Client: What is the target, and where does the binder sit?

Consultant: It is fumarase D from Shimwellia blattae, possibly just one domain of it. The binder, a nanobody, lies against a helix near the target's C-terminus and the segments flanking it. Every structure and every effect on binding here is computed by a prediction model rather than measured.

Client: The target sequence is MAEKYVTLSSSEKGGHMDYRNHPLFPEMCRVIGQVVLEIHEFGLAPKSLVIAGMLRTTLAGKQHQLAPETRAAMEMAITLMAPPPDEAP

The starting nanobody is QVQLQESGGGLVQAGGSLRLSCAASGSISSIYVLTWYRQAPGKQREWVATMSSSGGKFYASSVEGRFTLSRDNAKNTVYLQMNSLKPEDTAVYYCNLLQRRREYWGQGTQVTVSS

Structure prediction before any mutation:
């Protein structure tokens, strides 16, 4: 029983960030992995902004070719990778 | 930044209906994920339903067919229509917004379903 014990954050500032239990998590991991490999093939580092940018481009160009779960998973990935509004360089 | 406010909870008899609202204020991104969770006393928080910014709608098996998501973009509000309510739906319902590497929670609204 205890071998599956997970440390949970319960801090007030964090609402919990347990997106690992979100139903879109497996598909999100799959699409991020695909994008990381594509970035690698271009000879680039898989930085958060590059990942988010490629996902946005895919959504803009292939939206109707994607399953609804895949589109939502890409949107979730973007929400995790895009900077907060006040983190502009 | 963003504030979320749930409303529409209350006491209802089994078989009845309620419509919850999650109204968002502040800067709403064109890319977001909005999720309804619920938590009953003494239980862990449970995923109920998710709406993505492209309009995808996903439901937990325990509520599928009974609960329906919708939204009014002019009001920055997402709705959860809850039909055929059961006593086991009794919980505090929370809305959650993920956008731009931030997570926002509402204060919760109580739903109580009596038999």
């Amino acid at each position: 029983m205890a071998e599956k014990y997970v440390t949970l954050s319960s801090s007030e500032k964090g609402g919990h960030m347990d997106y690992r239990n979100h139903p879109l998590f497996p598909e999100m991991c799959r699409v991020i992995g695909q994008v990381v490999l594509e970035i690698h093939e271009f000879g680039l580092a898989p930085k958060s902004l590059v990942i988010a940018g490629m996902l946005r481009t895919t959504l803009a160009g292939k939206q109707h070719q994607l399953a609804p779960e895949t589109r939502a998973a890409m949107e979730m990935a973007i929400t995790l990778m895009a900077p907060p509004p006040d983190e502009a360089p | 930044q963003v504030q979320l406010q749930e409303s529409g909870g209350g006491l209802v008899q089994a078989g009845g209906s309620l419509r919850l609202s999650c109204a968002a204020s502040g800067s709403i991104s064109s890319i977001y994920v909005l999720t309804w969770y619920r938590q009953a006393p003494g239980k862990q928080r449970e995923w109920v339903a998710t709406m993505s910014s492209s309009g995808g709608k996903f439901y937990a098996s325990s509520v599928e067919g009974r609960f329906t998501l919708s939204r009014d973009n002019a009001k920055n509000t997402v709705y959860l229509q809850m039909n055929s309510l059961k006593p086991e739906d009794t919980a505090v319902y929370y809305c959650n917004l993920l956008q731009r590497r931030r997570e926002y929670w509402g204060q919760g609204t109580q739903v109580t379903v009596s038999s």

Numbering runs sequentially along each chain, with no antibody scheme. What do S30D and G56A do to the nanobody?

Consultant: Neither S30 in CDR1 nor G56 in CDR2 has a steady contact. With both substitutions, predicted affinity increases, and this mutant replaces the start as the reference. The pose shifts, D30 forms a salt bridge with target R56, and A56 rests on target P68. Either the charge pairing or the added methyl could be responsible.

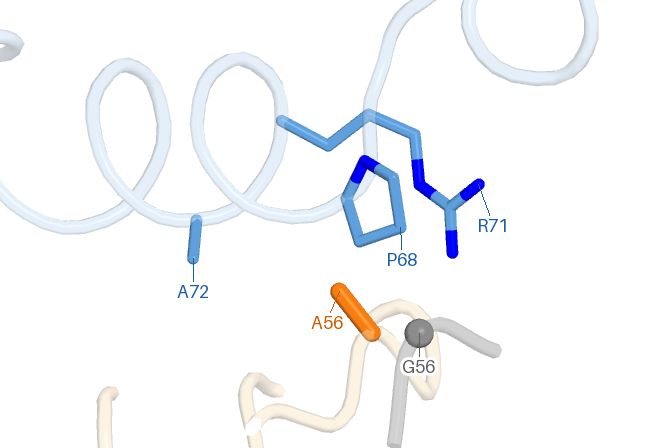
G56A beside target P68, R71 and A72, with the old side chain gray, the new one orange and target residues blue. Dashes in these pictures mark polar contacts in a single prediction; the description keeps to bonds found in a majority of the models.

Client: What about E103K in CDR3?

Consultant: E103 pairs backbone to backbone with target G15, lies against M17 and hydrogen-bonds to the D18 backbone. The mutant is inferior by the score. Lysine gains a salt bridge with target D18, but the pose moves and the original contacts go. The charge pair apparently cannot compensate.

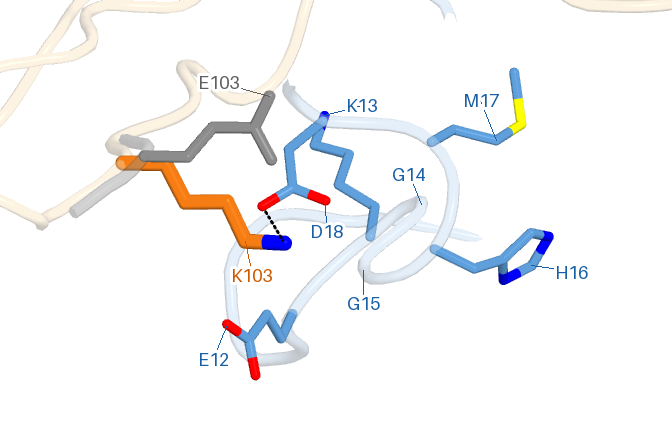
E103K with target G15, M17 and D18.

Client: And I31M together with S52K?

Consultant: I31 leans on target E75 and I78, while S52 sits against A72 and hydrogen-bonds to E75. Predicted affinity decreases sharply, and no reliable pose emerges. Lysine may be too long for serine's place against the helix, though methionine could also contribute.

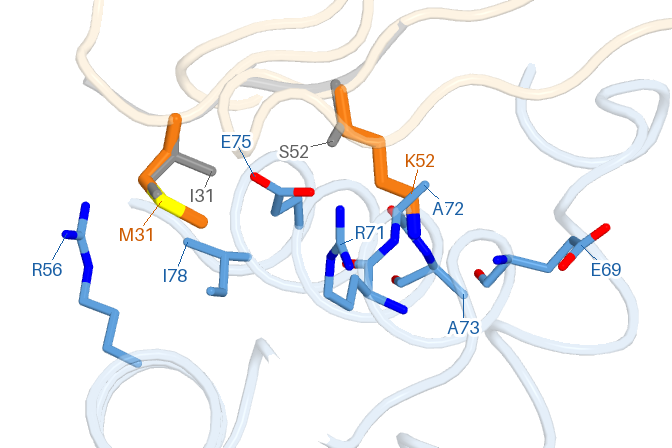
I31M and S52K laid onto the reference pose, near target A72, E75 and I78.

Client: What does S52R do alone?

Consultant: It replaces the same serine beside target A72 and E75. This mutant is far inferior by the score, again without a dependable pose. Arginine could in principle pair with E75, so lack of room is the likelier problem.

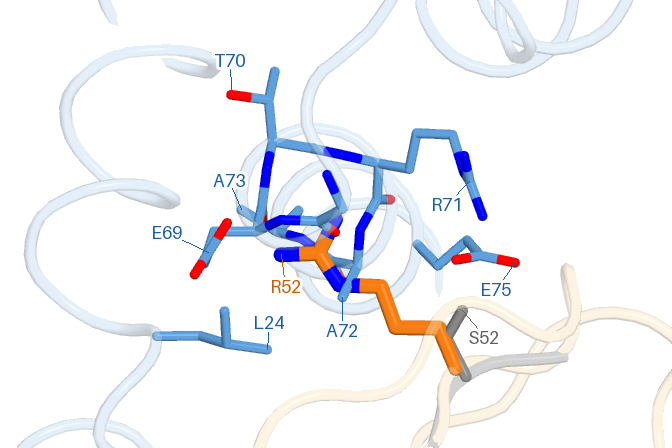
S52R laid onto the reference pose, near target A72 and E75.

Client: How does R101L fare?

Consultant: R101, in CDR3, makes a backbone hydrogen bond with target T79 and lies along L80, A82 and P84. Predicted affinity decreases. In a shifted pose, leucine keeps most of this but trades P84 for P83. Arginine's reach may matter, though the contacts offer little explanation.

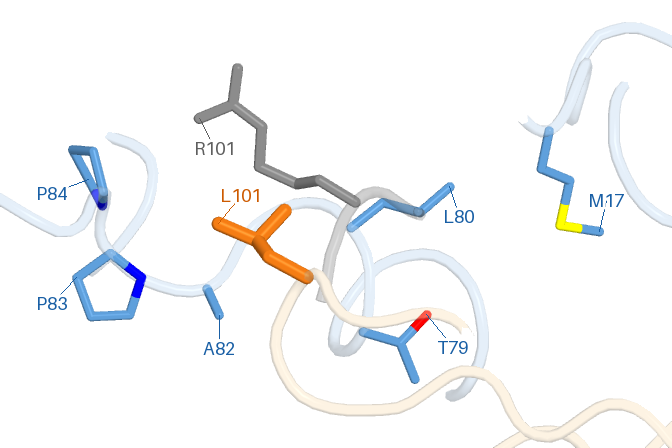
R101L with target T79, L80, A82, P83 and P84.

Client: What about S53V with F58Y, both in CDR2?

Consultant: S53 hydrogen-bonds to target E75 through backbone and side chain, and F58 covers target L24, E69 and A72. The pair is far inferior by the score, and the model cannot place it with confidence. One hydroxyl is removed and another added at the interface, but their effects cannot be separated.

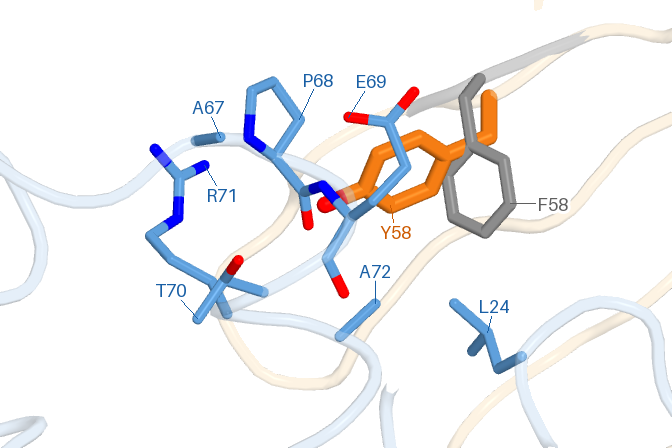
F58Y laid onto the reference pose, near target L24, E69 and A72.

Client: And G55Y with E103Y?

Consultant: G55 only grazes target R71, whereas E103 holds G15, M17 and D18. Predicted affinity decreases here. The pose shifts, Y55 finds no steady partner, and Y103 keeps only M17. Losing the backbone pairing with target G15 may contribute, as with lysine.

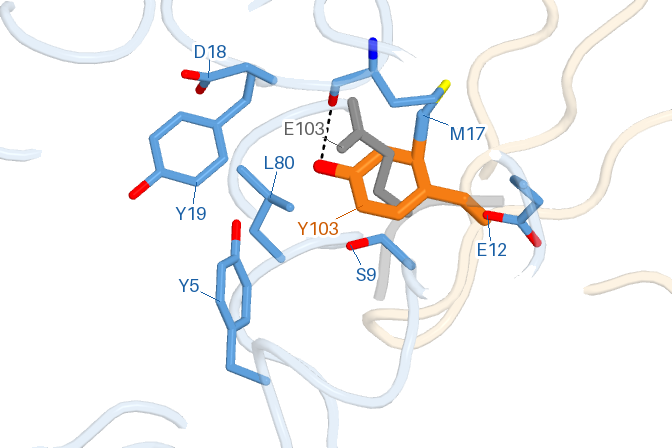
E103Y with target M17, D18 and Y19.

Client: What happens with D30L and F58E?

Consultant: D30 has the salt bridge to target R56, and F58 covers L24, E69 and A72. By the score, the result is inferior. L30 has no lasting contact, while E58 touches target E69 and bonds to its backbone but leaves L24 and A72. Either the lost bridge or the lost nonpolar cover could explain it.

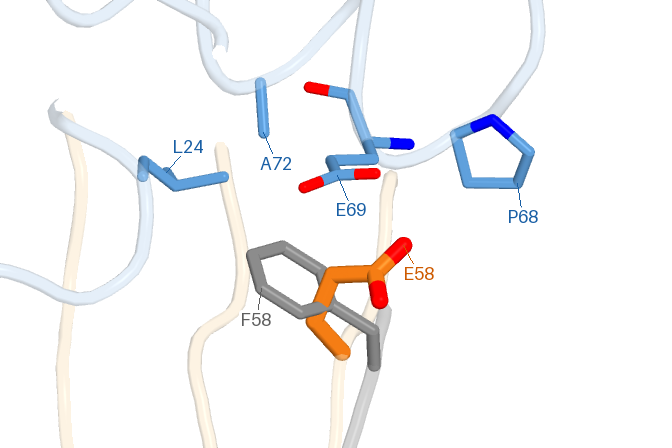
F58E with target L24, E69 and A72.

Client: How about R101W with E103N?

Consultant: R101 runs from target T79 to P84, and E103 meets G15, M17 and D18. Together the substitutions decrease predicted affinity. The pose changes, tryptophan retains only target T79 and L80, and asparagine just brushes M17. Thinner contact on both sides of CDR3 is a plausible cause.

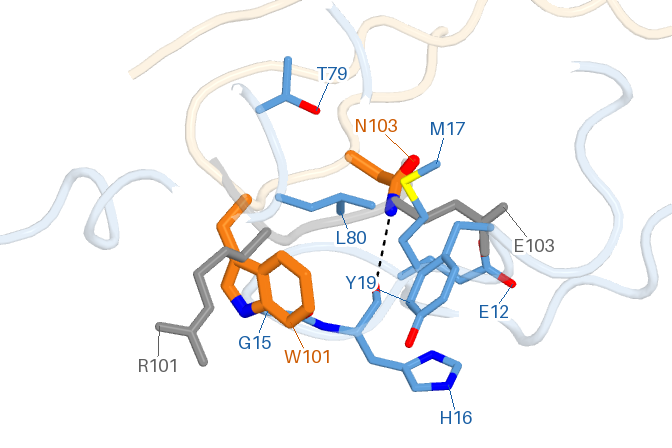
R101W and E103N with target G15, M17, T79 and L80.

Client: What does L98Y do?

Consultant: L98, at the base of CDR3, touches target M17 and M76. The mutant is superior by the score and becomes the reference, carrying D30 and A56 along. Tyrosine keeps both methionines, adds target H22 and T79, and hydrogen-bonds to the D18 backbone. The ring seems to fill spare room, with its hydroxyl reaching a polar partner.

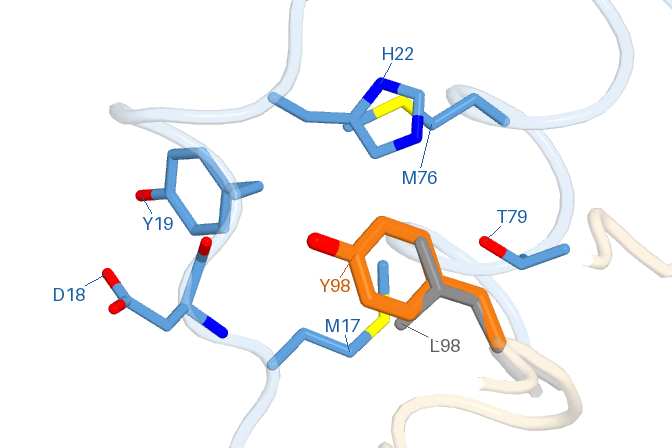
L98Y with target M17, D18, H22, M76 and T79.

Client: And S54N with R101G?

Consultant: S54 hydrogen-bonds to target E75 through backbone and side chain, and R101 still spans T79 to P84. There is a large decrease in predicted affinity. N54 bonds to the target R71 backbone but loses the side-chain bond to E75, and G101 keeps only the T79 backbone link. The binder's D30 also loses its salt bridge, so several losses may add up.

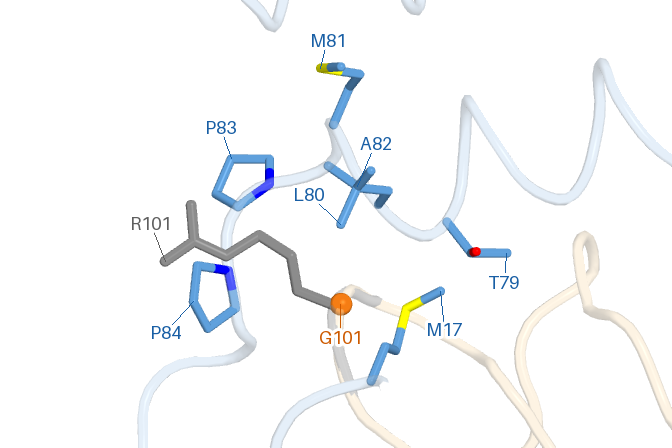
R101G with target T79, L80, A82 and P84.

Client: What about F58L with R100N?

Consultant: In this reference, F58 touches target L24 and A72, and R100 touches P85. Predicted affinity increases, so both substitutions join the reference. L58 nestles against target L24, P68 and E69, while N100 only skims T79, A82, P83 and P85. Leucine may fit this patch more closely, but neither substitution is seen alone.

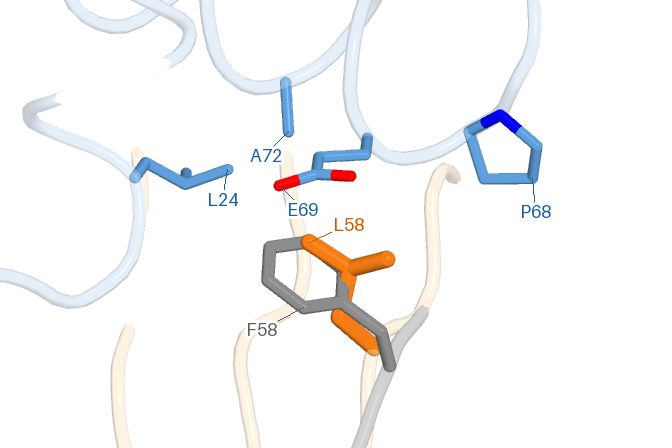
F58L with target L24, P68, E69 and A72.

Client: How do S52M and R102S fare together?

Consultant: S52 sits by target A72 and E75, and R102 lies over G14 and G15. The mutant is far inferior by the score and has no trustworthy pose. That fits crowding at position 52, even by an uncharged side chain, although R102S may share the blame.

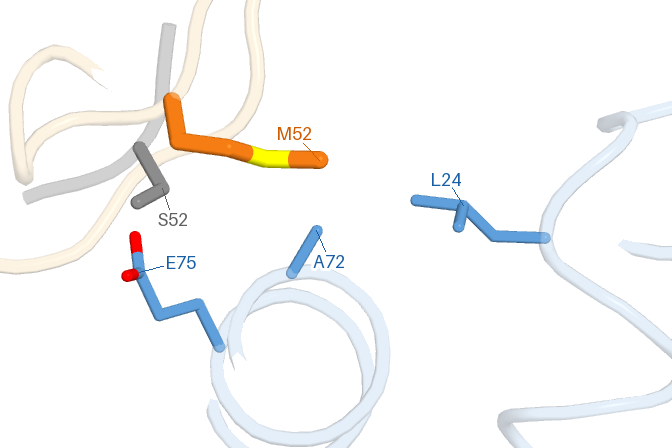
S52M with target L24, A72 and E75.

Client: And R102P alone?

Consultant: It replaces the arginine over target G14 and G15. Predicted affinity decreases greatly. Proline makes no steady contact, the pose moves, and the binder's Q1 and V2 let go of target E12 and K13. Besides removing arginine's packing, proline probably distorts CDR3.

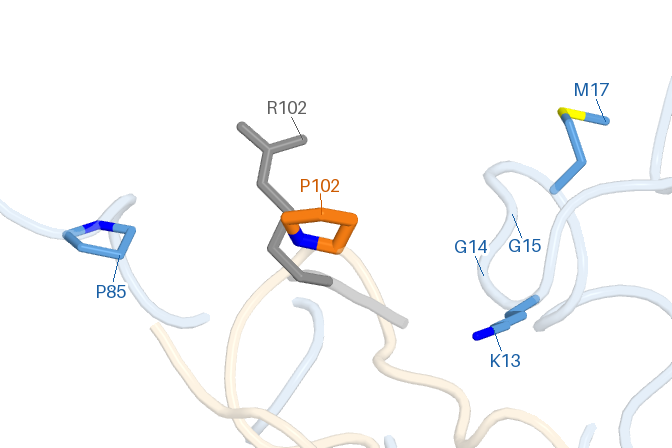
R102P with target K13, G14 and G15.

Client: What about R102E?

Consultant: The same arginine on the two target glycines now gives way to an acid. This is inferior by the score. E102 keeps only target G14, the binder's Q1 and V2 lose target E12, and its Y104 loses K13. Arginine seems to help hold this target loop against the nanobody.

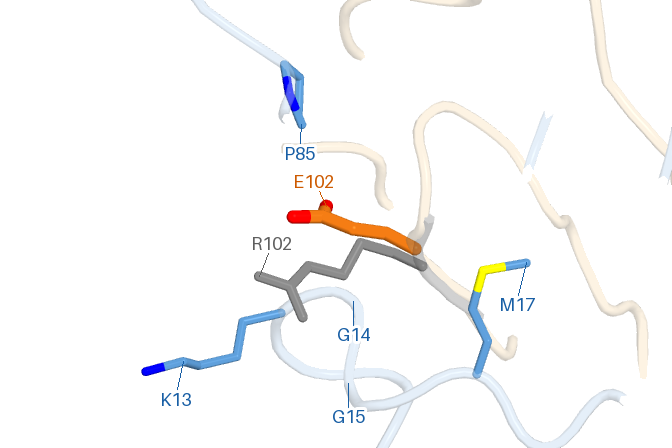
R102E with target K13, G14 and G15.

Client: What do I31V and S53E do?

Consultant: I31 rests on target E75 and I78, and S53 bonds twice to E75. Predicted affinity is essentially unchanged, and the reference stays. Valine keeps both contacts. E53 keeps the backbone bond while bringing a like charge near target E75, which suggests the serine hydroxyl here is dispensable.

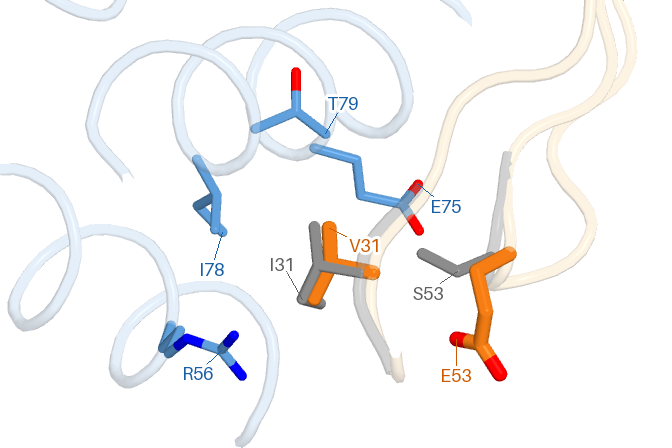
I31V and S53E with target E75 and I78.

Client: And E103G?

Consultant: E103 still meets target G15, M17 and D18. The mutant is about level by the score and is not carried forward. Glycine loses M17 and D18 but preserves the backbone pairing with G15, which lysine, tyrosine and asparagine all lack. That pairing probably matters more than the side chain.

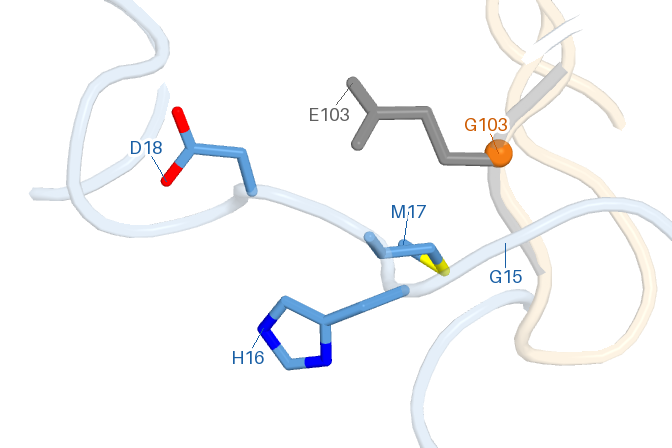
E103G with target G15, M17 and D18.

Client: What happens with S54D and E103R?

Consultant: S54 now hydrogen-bonds to target R71 and E75, and E103 has the same three partners. Predicted affinity decreases steeply, leaving no convincing pose. Aspartate might repel target E75, and arginine might disturb the G15 pairing, but neither effect is isolated.

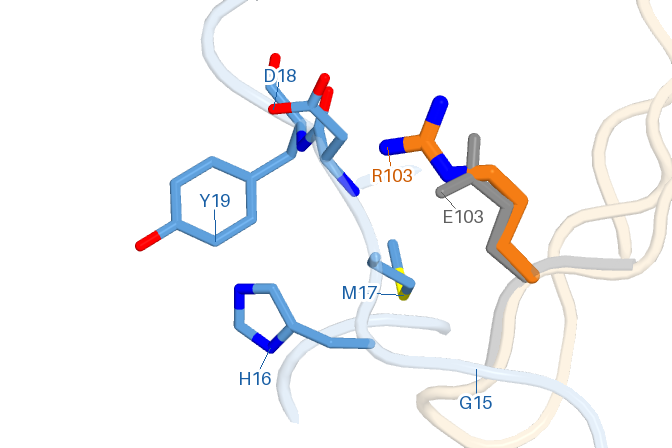
E103R laid onto the reference pose, near target G15, M17 and D18.

Client: How does Y98I compare?

Consultant: Y98 touches target M17, H22, M76 and T79 and bonds to the D18 backbone. Isoleucine is inferior by the score. It keeps only M17 and T79, presumably because, like leucine, it lacks tyrosine's reach and hydroxyl.

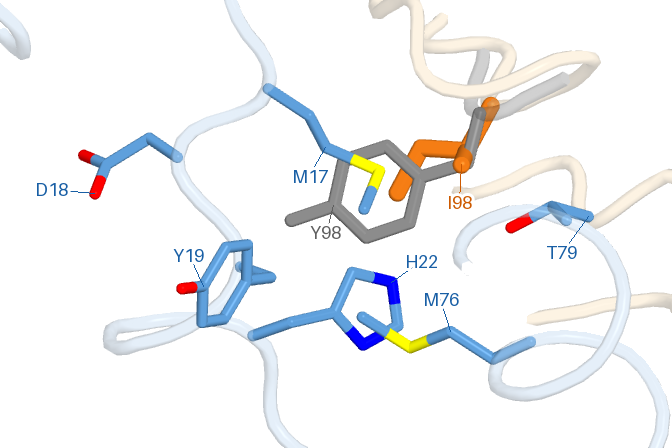
Y98I with target M17, D18, H22, M76 and T79.

Client: Which design is best overall?

Consultant: The one with S30D, G56A, F58L, L98Y and R100N. Its predicted affinity is far above the start's, and its interface is modelled with confidence.

Its sequence is QVQLQESGGGLVQAGGSLRLSCAASGSISDIYVLTWYRQAPGKQREWVATMSSSGAKLYASSVEGRFTLSRDNAKNTVYLQMNSLKPEDTAVYYCNLYQNRREYWGQGTQVTVSS

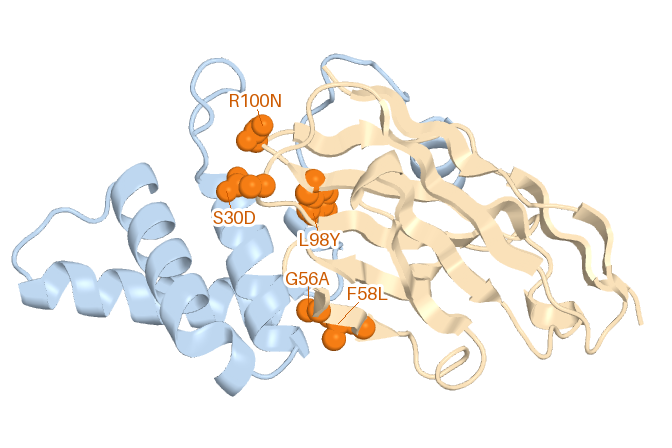
The final complex, with the target pale blue, the binder pale orange and side chains that differ from the start as orange spheres.

Client: So what does this target want from a binder?

Consultant: The predictions favor tyrosine at binder position 98, among target M17, H22, M76 and T79 and bonded to the D18 backbone. They favor serines at 52 and 54 facing target E75, with clearer evidence for 52. In CDR3, they favor arginines at 101 and 102 and intact backbone bonds from 101 to target T79 and from 103 to target G15.

An acid at 30 facing target R56, alanine at 56, leucine at 58 and asparagine at 100 also belong to the favored design, though they arrive in pairs. Positions 31 and 53 tolerate some change, and 103 accepts glycine. The predictions argue against long side chains at 52, proline or glutamate at 102, and side chains at 103 that cost the backbone pairing, even in exchange for a salt bridge.